# Nanobody variants against a DUF458 domain-containing protein

The target is a DUF458 domain-containing protein from Bacillota.

Target sequence: MQFISPTDGCLSAEDTFQTIMDFVKEEENKYRLIVGTDSQPGFDEAVFVTAIVIYRVGRGGRYFYHKSSINFKAGMKQRIFYEVSRSLKVAGELTSLLASEEVLAENVELEVHIDVGENGPTNQIIKEVVGMVVGSGFEAYIKPDAYAASTVADKFTK

Starting nanobody, numbered sequentially along the chain: QVQLVESGGGLVQAGGSLRLSCAASGFTDDDYAVNWFRRAPGKEREFVAAITSSGGLTFYTDSVQGRFTISRDHAKNTVSLQMNSLRPEDTAVYYCAAVTEEGTKLYYYWGQGTRVTVSA

A model of the two together, with the target as the first chain:
Amino acid sequence: MQFISPTDGCLSAEDTFQTIMDFVKEEENKYRLIVGTDSQPGFDEAVFVTAIVIYRVGRGGRYFYHKSSINFKAGMKQRIFYEVSRSLKVAGELTSLLASEEVLAENVELEVHIDVGENGPTNQIIKEVVGMVVGSGFEAYIKPDAYAASTVADKFTK
Amino acid sequence: QVQLVESGGGLVQAGGSLRLSCAASGFTDDDYAVNWFRRAPGKEREFVAAITSSGGLTFYTDSVQGRFTISRDHAKNTVSLQMNSLRPEDTAVYYCAAVTEEGTKLYYYWGQGTRVTVSA
Repeated sequence: MQFISPTDGCLSAEDTFQTIMDFVKEEENKYRLIVGTDSQPGFDEAVFVTAIVIYRVGRGGRYFYHKSSINFKAGMKQRIFYEVSRSLKVAGELTSLLASEEVLAENVELEVHIDVGENGPTNQIIKEVVGMVVGSGFEAYIKPDAYAASTVADKFTK
Repeated sequence: QVQLVESGGGLVQAGGSLRLSCAASGFTDDDYAVNWFRRAPGKEREFVAAITSSGGLTFYTDSVQGRFTISRDHAKNTVSLQMNSLRPEDTAVYYCAAVTEEGTKLYYYWGQGTRVTVSA
């Protein structure tokens, strides 16, 4: 699994996660670590972009993204489940690293952003997808509060 | 008061099958979603499967896709997880969780779990 960042180019997953930890270690602050996935349907596939965003509260941040696909067509609601599943995989790896750095974990809030909202066609699955994230032990955010990761992901799904 | 009770766990040999059941009571209607989770020894709780309140849409984690089937019986207020082609890696305590919506708030309810052991 590889990520792309504007600053460092193409990185392995290991190097990406280490870069995030180094960013947190550079300055004592409160951090928001946000994971979210967006998708675009194709004829015989769906493309997914998973974004990791790390913000220093009151300062700037950095982002990384990973592009992946499934080789079959999926409806919009089914794609949302795949998006959440991908975000949870990345969030699980980040949580593992934060646990090994106990002091840093106290200053980092991990958030999973879900591309669903009460005012749209995805409202029918909000309970299910929020349940997936919260049940996995993460804080879930939906629209309109879920914006940073999906904004990055949307740039790169085309 | 809302309660979820899992049943159907037990010991099974690899390649075997089990059917878990989640009995729901105390809900005012049947407009609640159900997710299954599991926790293997020494690991974090992980998502397994979800079913919508209508029963019209299901989703499975990759490791169980094609082997597990979630289904819902509205008349009995139960959600079932049929687990086929079981592997030792499926050994875990299995939990059902329900999600309701009241106004703008979401409410979460958990069962106490049922243990599944898959022997080699």

All structures and effects described here come from computation, not from experiment.

## Y108L

Problem: Y108, in the binder's CDR3, rests against the target's V130 and V134. What happens when it becomes leucine?

Solution: The change is expected to help, and this mutant becomes the running best. L108 keeps the contact with V134 but gives up V130. A compact aliphatic side chain may fit this nonpolar stretch of helix more comfortably than a large ring.

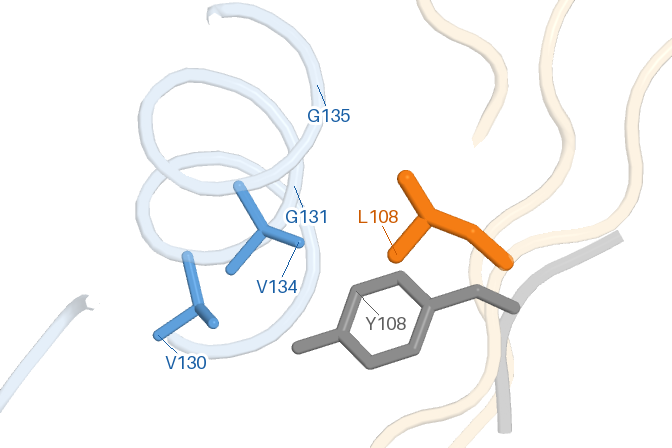
Y108L beside target V130, G131, V134 and G135, with the old side chain gray, the new one orange and target residues blue. Only one of the repeated predictions is pictured each time, with dashes for its possible hydrogen bonds; a bond that most other predictions lack is treated as absent in the text.

## N35R and T52K

Problem: N35 in CDR1 hydrogen-bonds to the backbone of target E128, and T52 in CDR2 lies against the same glutamate. How does the binder fare with arginine and lysine in their places?

Solution: It is predicted to bind far more weakly, and neither change is kept. No reliable binding arrangement emerges. Although positive charges might complement E128, these long side chains may lack room, and either could be responsible.

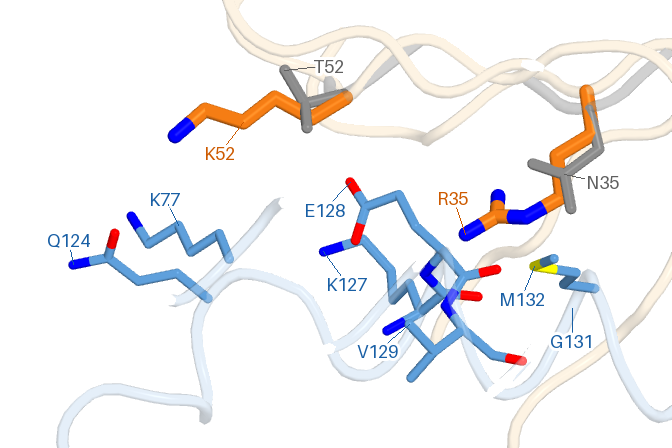
N35R and T52K laid onto the earlier design's pose, near target residues including K127, E128 and M132.

## A33L and L106K

Problem: A33 in CDR1 touches target E128, while L106 in CDR3 lies against target K127 and V130. What follows from leucine at 33 and lysine at 106?

Solution: This mutant is a much poorer predicted binder, so the running best stands. Its placement on the target is uncertain. Crowding at 33 or repulsion between the new lysine and K127 is plausible, but the two cannot be separated.

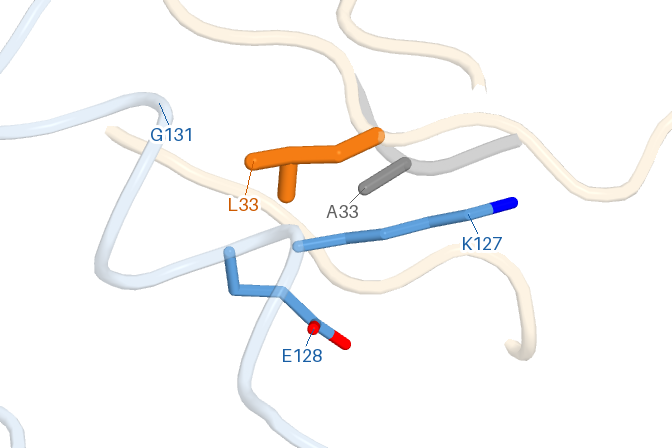
A33L with target K127, E128 and G131.

## F59W

Problem: In the running best, F59 of CDR2 meets the target's Q78 and F81. What does tryptophan do here?

Solution: It is expected to hurt, and F59 stays. The modelled complex is too uncertain to show why, though the larger ring may be hard to accommodate against this helix.

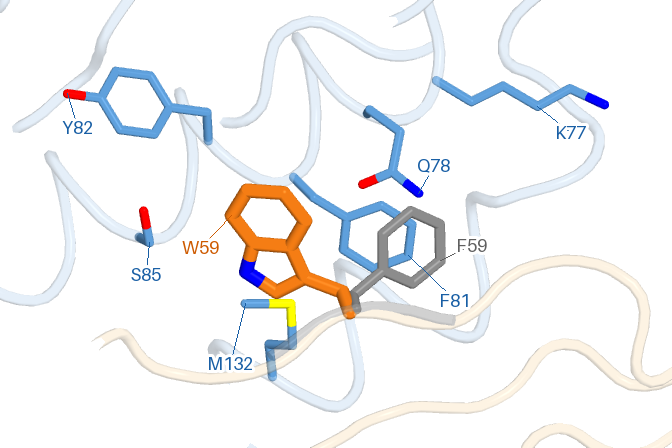
F59W among target residues including Q78, F81, Y82 and M132.

## I51L

Problem: I51 in CDR2 only grazes target E128. How does its isomer, leucine, compare?

Solution: The change is predicted to impair binding and is set aside. The mutant has no dependable pose, so contacts do not explain the result. Isoleucine may help support the shape of CDR2.

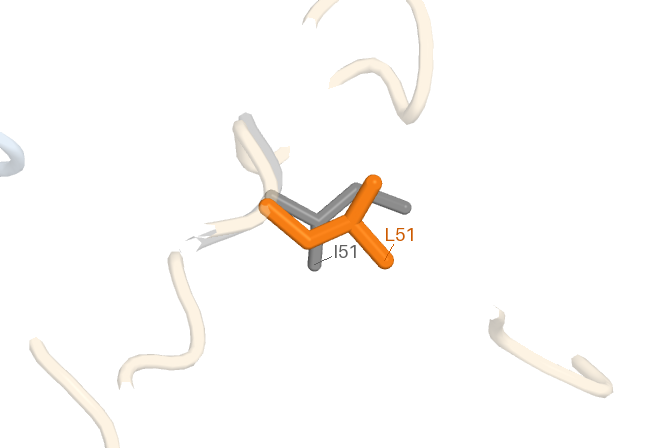
I51L, with no target residue close enough to be drawn.

## L106Y

Problem: The binder's L106 sits on target K127 and V130. What is the effect of tyrosine at this CDR3 position?

Solution: The mutant is predicted to bind more tightly and becomes the running best. Y106 retains those contacts, reaches target I126 and hydrogen-bonds to target E118. The binder's L108 also settles against target G131. Tyrosine probably suits the site because its ring covers nonpolar surface on the helix while its hydroxyl reaches an acidic residue in a nearby loop.

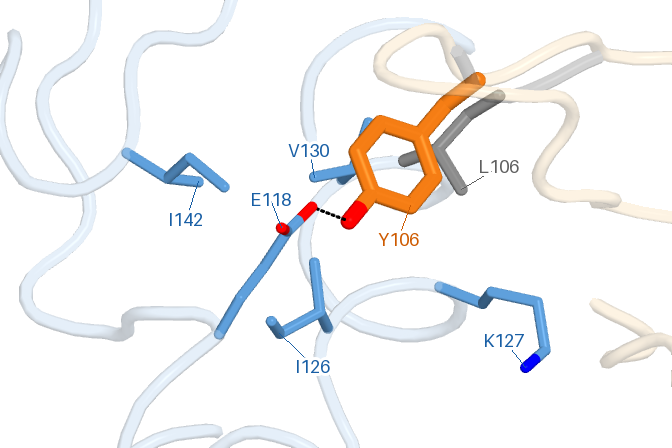
L106Y with target E118, I126, K127, V130 and I142.

## N35F and F59L

Problem: The binder's N35 bonds to the backbone of target E128, and its F59 now contacts target F81 and M132. What comes of phenylalanine at 35 together with leucine at 59?

Solution: The result is expected to be a weaker binder and is not carried forward. F35 touches target E128, G131 and M132 but cannot make the hydrogen bond, and L59 keeps only F81. Elsewhere, the binder's A33 and V99 part from K127 and G131 respectively, and Y106 loses its bond to E118. Either change could be shifting the binder's seating.

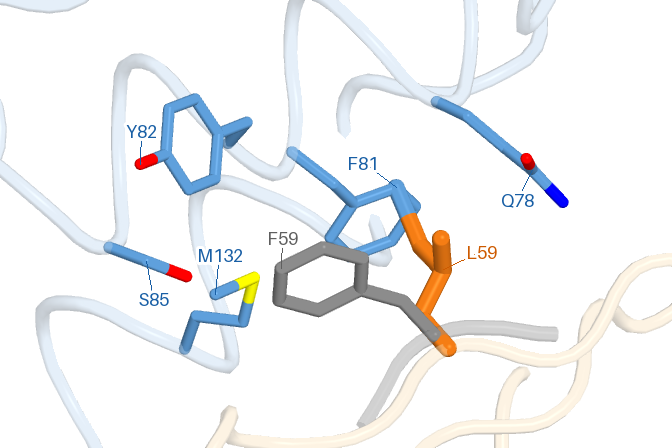
F59L among target residues including Q78, F81 and M132.

## A50W

Problem: A50 in CDR2 makes only glancing contact with target F81. How does the design respond to tryptophan there?

Solution: It is predicted to bind more weakly, so alanine remains. W50 reaches target I125, E128 and M132, and the binder's F47 gains contact with F81. However, the backbone hydrogen bond from binder T58 to target Q78 disappears, as does the contact of L108 with G131. The bulky ring may gain local packing at the expense of the wider fit.

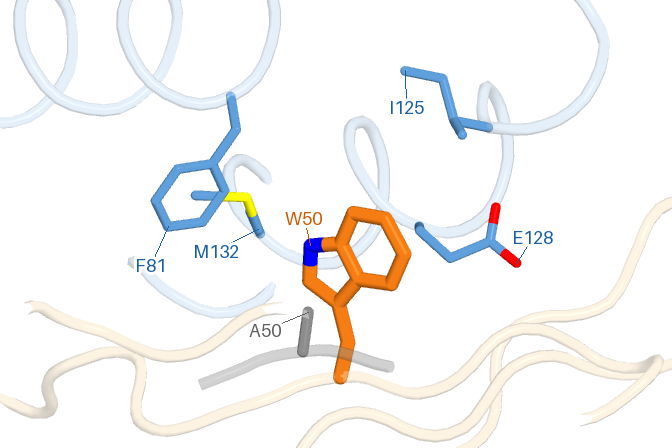
A50W with target F81, I125, E128 and M132.

## N35Y

Problem: The small amide of binder N35 hydrogen-bonds to the target backbone at E128. What if tyrosine takes its place?

Solution: The change is expected to hurt and is dropped. Y35 bonds to the backbone of target K127 and E128 and presses against E128, G131 and M132. Yet binder A33 loses K127, and both V99 and L108 lose G131. The ring probably holds its neighbours away from the helix, a cost its own bonds do not repay.

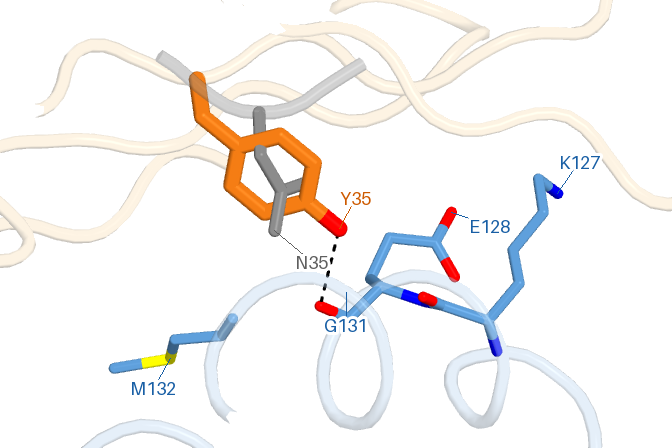
N35Y with target K127, E128, G131 and M132.

## S53E

Problem: S53 in CDR2 makes a backbone hydrogen bond to target E128. What does glutamate bring to this position?

Solution: Predicted binding is essentially unchanged, and the running best keeps serine. E53 forms a salt bridge with target K127 in place of the bond to E128, apparently an even trade.

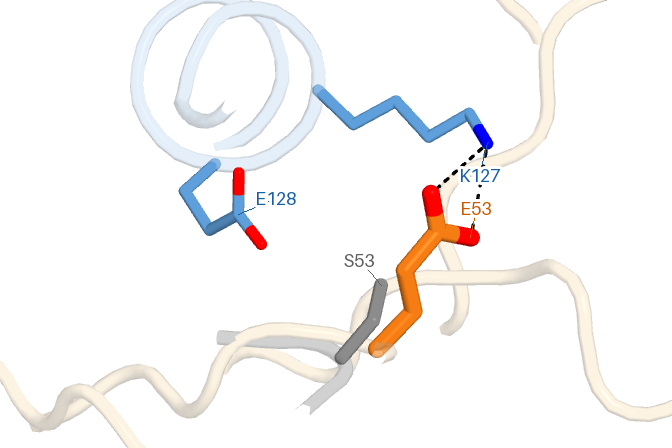
S53E with target K127 and E128.

## Y32S

Problem: Y32 in CDR1 just brushes target K127. What happens when it is shortened to serine?

Solution: This mutant is a poorer predicted binder, and tyrosine is retained. S32 is similarly peripheral. Binder D31 gains a backbone hydrogen bond to K127, but V99 and L108 come away from target G131. The ring may therefore matter indirectly, by bracing the binding loops.

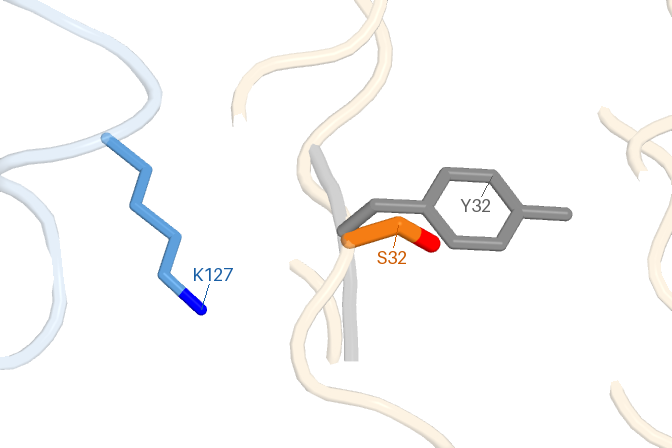
Y32S with target K127.

## T52I and Y106E

Problem: Binder T52 lies against target E128, while Y106 bonds to target E118 and covers I126, K127 and V130. How do isoleucine at 52 and glutamate at 106 perform together?

Solution: They are predicted to impair binding severely, and both are discarded. No trustworthy pose is found. Removing the ring and placing a negative charge near E118 is a plausible cause, although I52 may contribute.

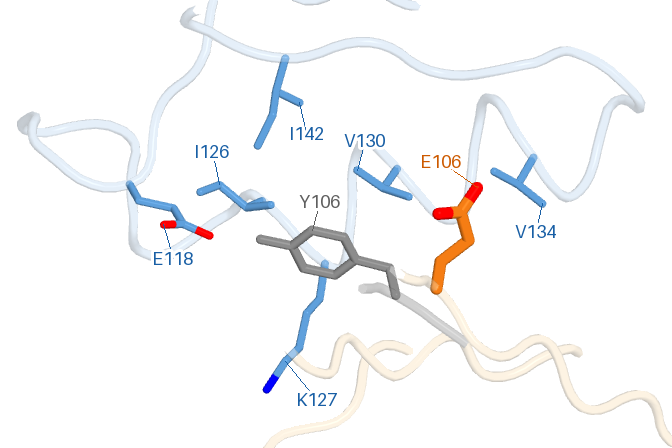
Y106E among target residues including E118, I126, K127 and V130.

## T52S and L57D

Problem: In CDR2, T52 contacts target E128 and L57 leans on target K77. What results from serine at 52 and aspartate at 57?

Solution: The mutant is expected to be a much stronger binder, and both changes enter the running best. D57 still lies against K77 and adds a salt bridge to it, while S52 scarcely reaches E128. Binder F47, A50 and F59 gain contacts with target F81, E128 and K77, respectively. Charge pairing and a smaller residue at 52 may together let CDR2 sit closer, but this mutant alone cannot divide the credit.

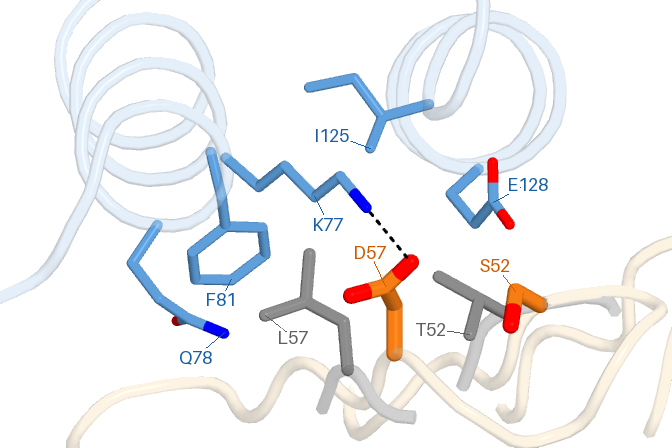
T52S and L57D with target K77, Q78, F81, I125 and E128.

## Y106P

Problem: Binder Y106 spans target I126, K127 and V130 and hydrogen-bonds to E118. How does proline compare?

Solution: The mutant is predicted to bind more weakly, so Y106 stays. P106 touches only V130. The loss probably reflects proline's short reach and lack of a hydroxyl, and its rigid backbone could also constrain CDR3.

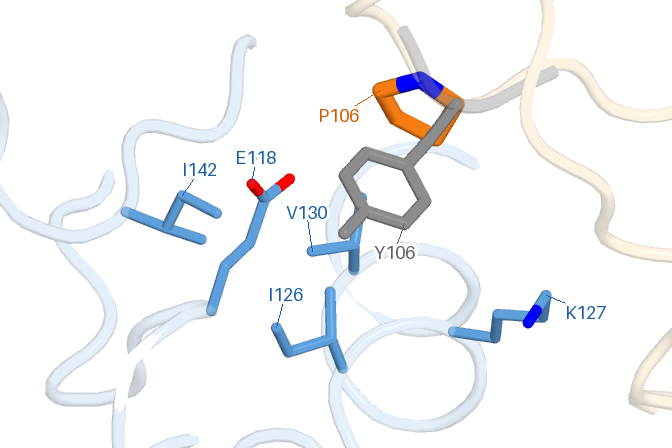
Y106P with target E118, I126, K127, V130 and I142.

## D57G

Problem: Binder D57 rests against target K77 and pairs with its charge. What is the effect of glycine here?

Solution: It is expected to hurt, and aspartate is kept. G57 makes no consistent contact with the target. This single change suggests that the aspartate contributes in its own right, though glycine may also loosen the loop.

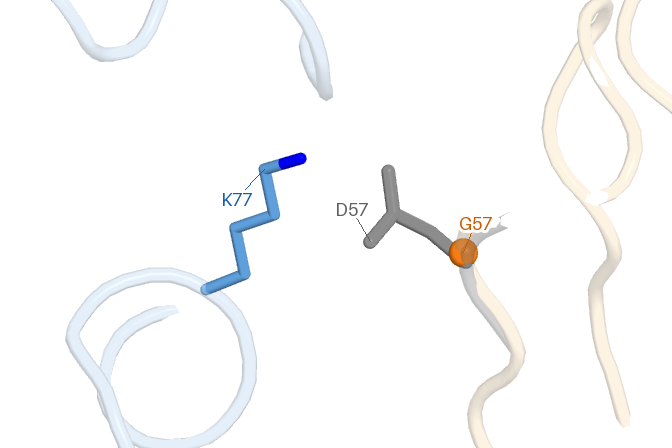
D57G with target K77.

## L108N

Problem: Binder L108 sits against target G131 and V134. What happens with asparagine, which is similar in size but polar?

Solution: The change is predicted to impair binding and is not adopted. N108 only skims target G131, V134 and G135, and binder A50 loses contact with target E128. An amide probably gains little on this nonpolar patch in return for shedding water.

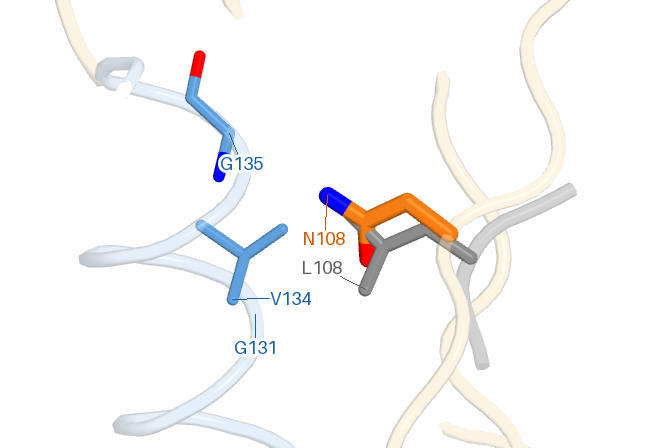
L108N with target G131, V134 and G135.

## V99W and Y106T

Problem: In CDR3, V99 touches target K127 and G131, and Y106 engages target E118, I126, K127 and V130. How does the binder fare with tryptophan at 99 and threonine at 106?

Solution: It is expected to be a far weaker binder, leaving the running best unchanged. W99 keeps valine's contacts and adds V130, but T106 has no steady hold on the target. Binder N35 loses its backbone bond to target E128, while A50 and L108 part from E128 and G131 respectively. Added bulk at 99 and the missing tyrosine may both contribute.

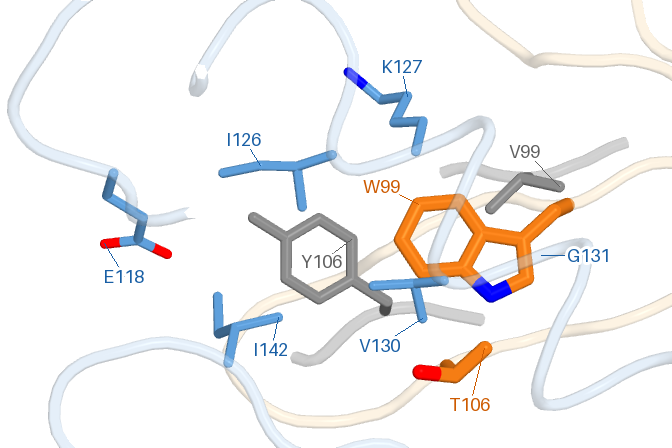
V99W and Y106T among target residues including E118, K127, V130 and G131.

## The overall best design

The best design carries T52S, L57D, L106Y and Y108L. It is predicted to bind far more tightly than the start, with a confidently modelled interface.

Final sequence: QVQLVESGGGLVQAGGSLRLSCAASGFTDDDYAVNWFRRAPGKEREFVAAISSSGGDTFYTDSVQGRFTISRDHAKNTVSLQMNSLRPEDTAVYYCAAVTEEGTKYYLYWGQGTRVTVSA

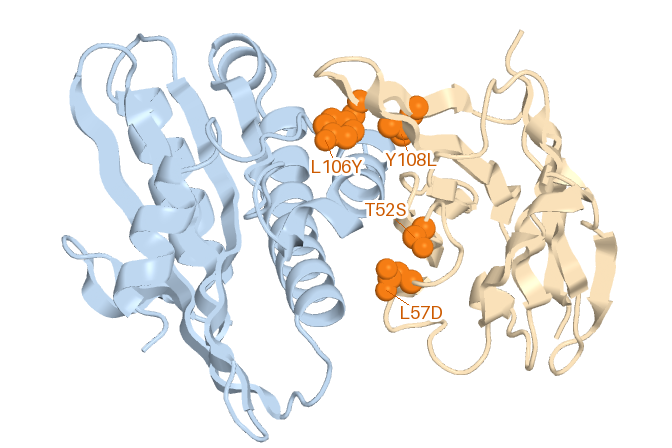
The whole final complex, with the target pale blue, the binder pale orange and side chains that differ from the start as orange spheres.

## What this target wants from a binder

The predictions favor a close fit along the target helix from I125 to G135. In the binder's CDR3, they prefer tyrosine at 106, combining packing with a hydrogen bond to target E118, and a medium-sized nonpolar residue at 108, facing target G131 and V134. Framework residues F37, R45, F47 and W110 also meet this helix, though none is varied here.

In CDR2, the favored combination is aspartate at 57 opposite target K77, serine at 52 and phenylalanine at 59 against target F81. In CDR1, asparagine at 35 supplies a hydrogen bond to the target backbone with little bulk, and D31 pairs with target K127.

The predictions argue against large rings at binder positions 35 and 50, a polar amide at 108, and giving up the side chains of D57 or Y106. They also favor retaining Y32 and I51, despite their slight contact with the target. New contacts appear most useful when the rest of the interface stays in place.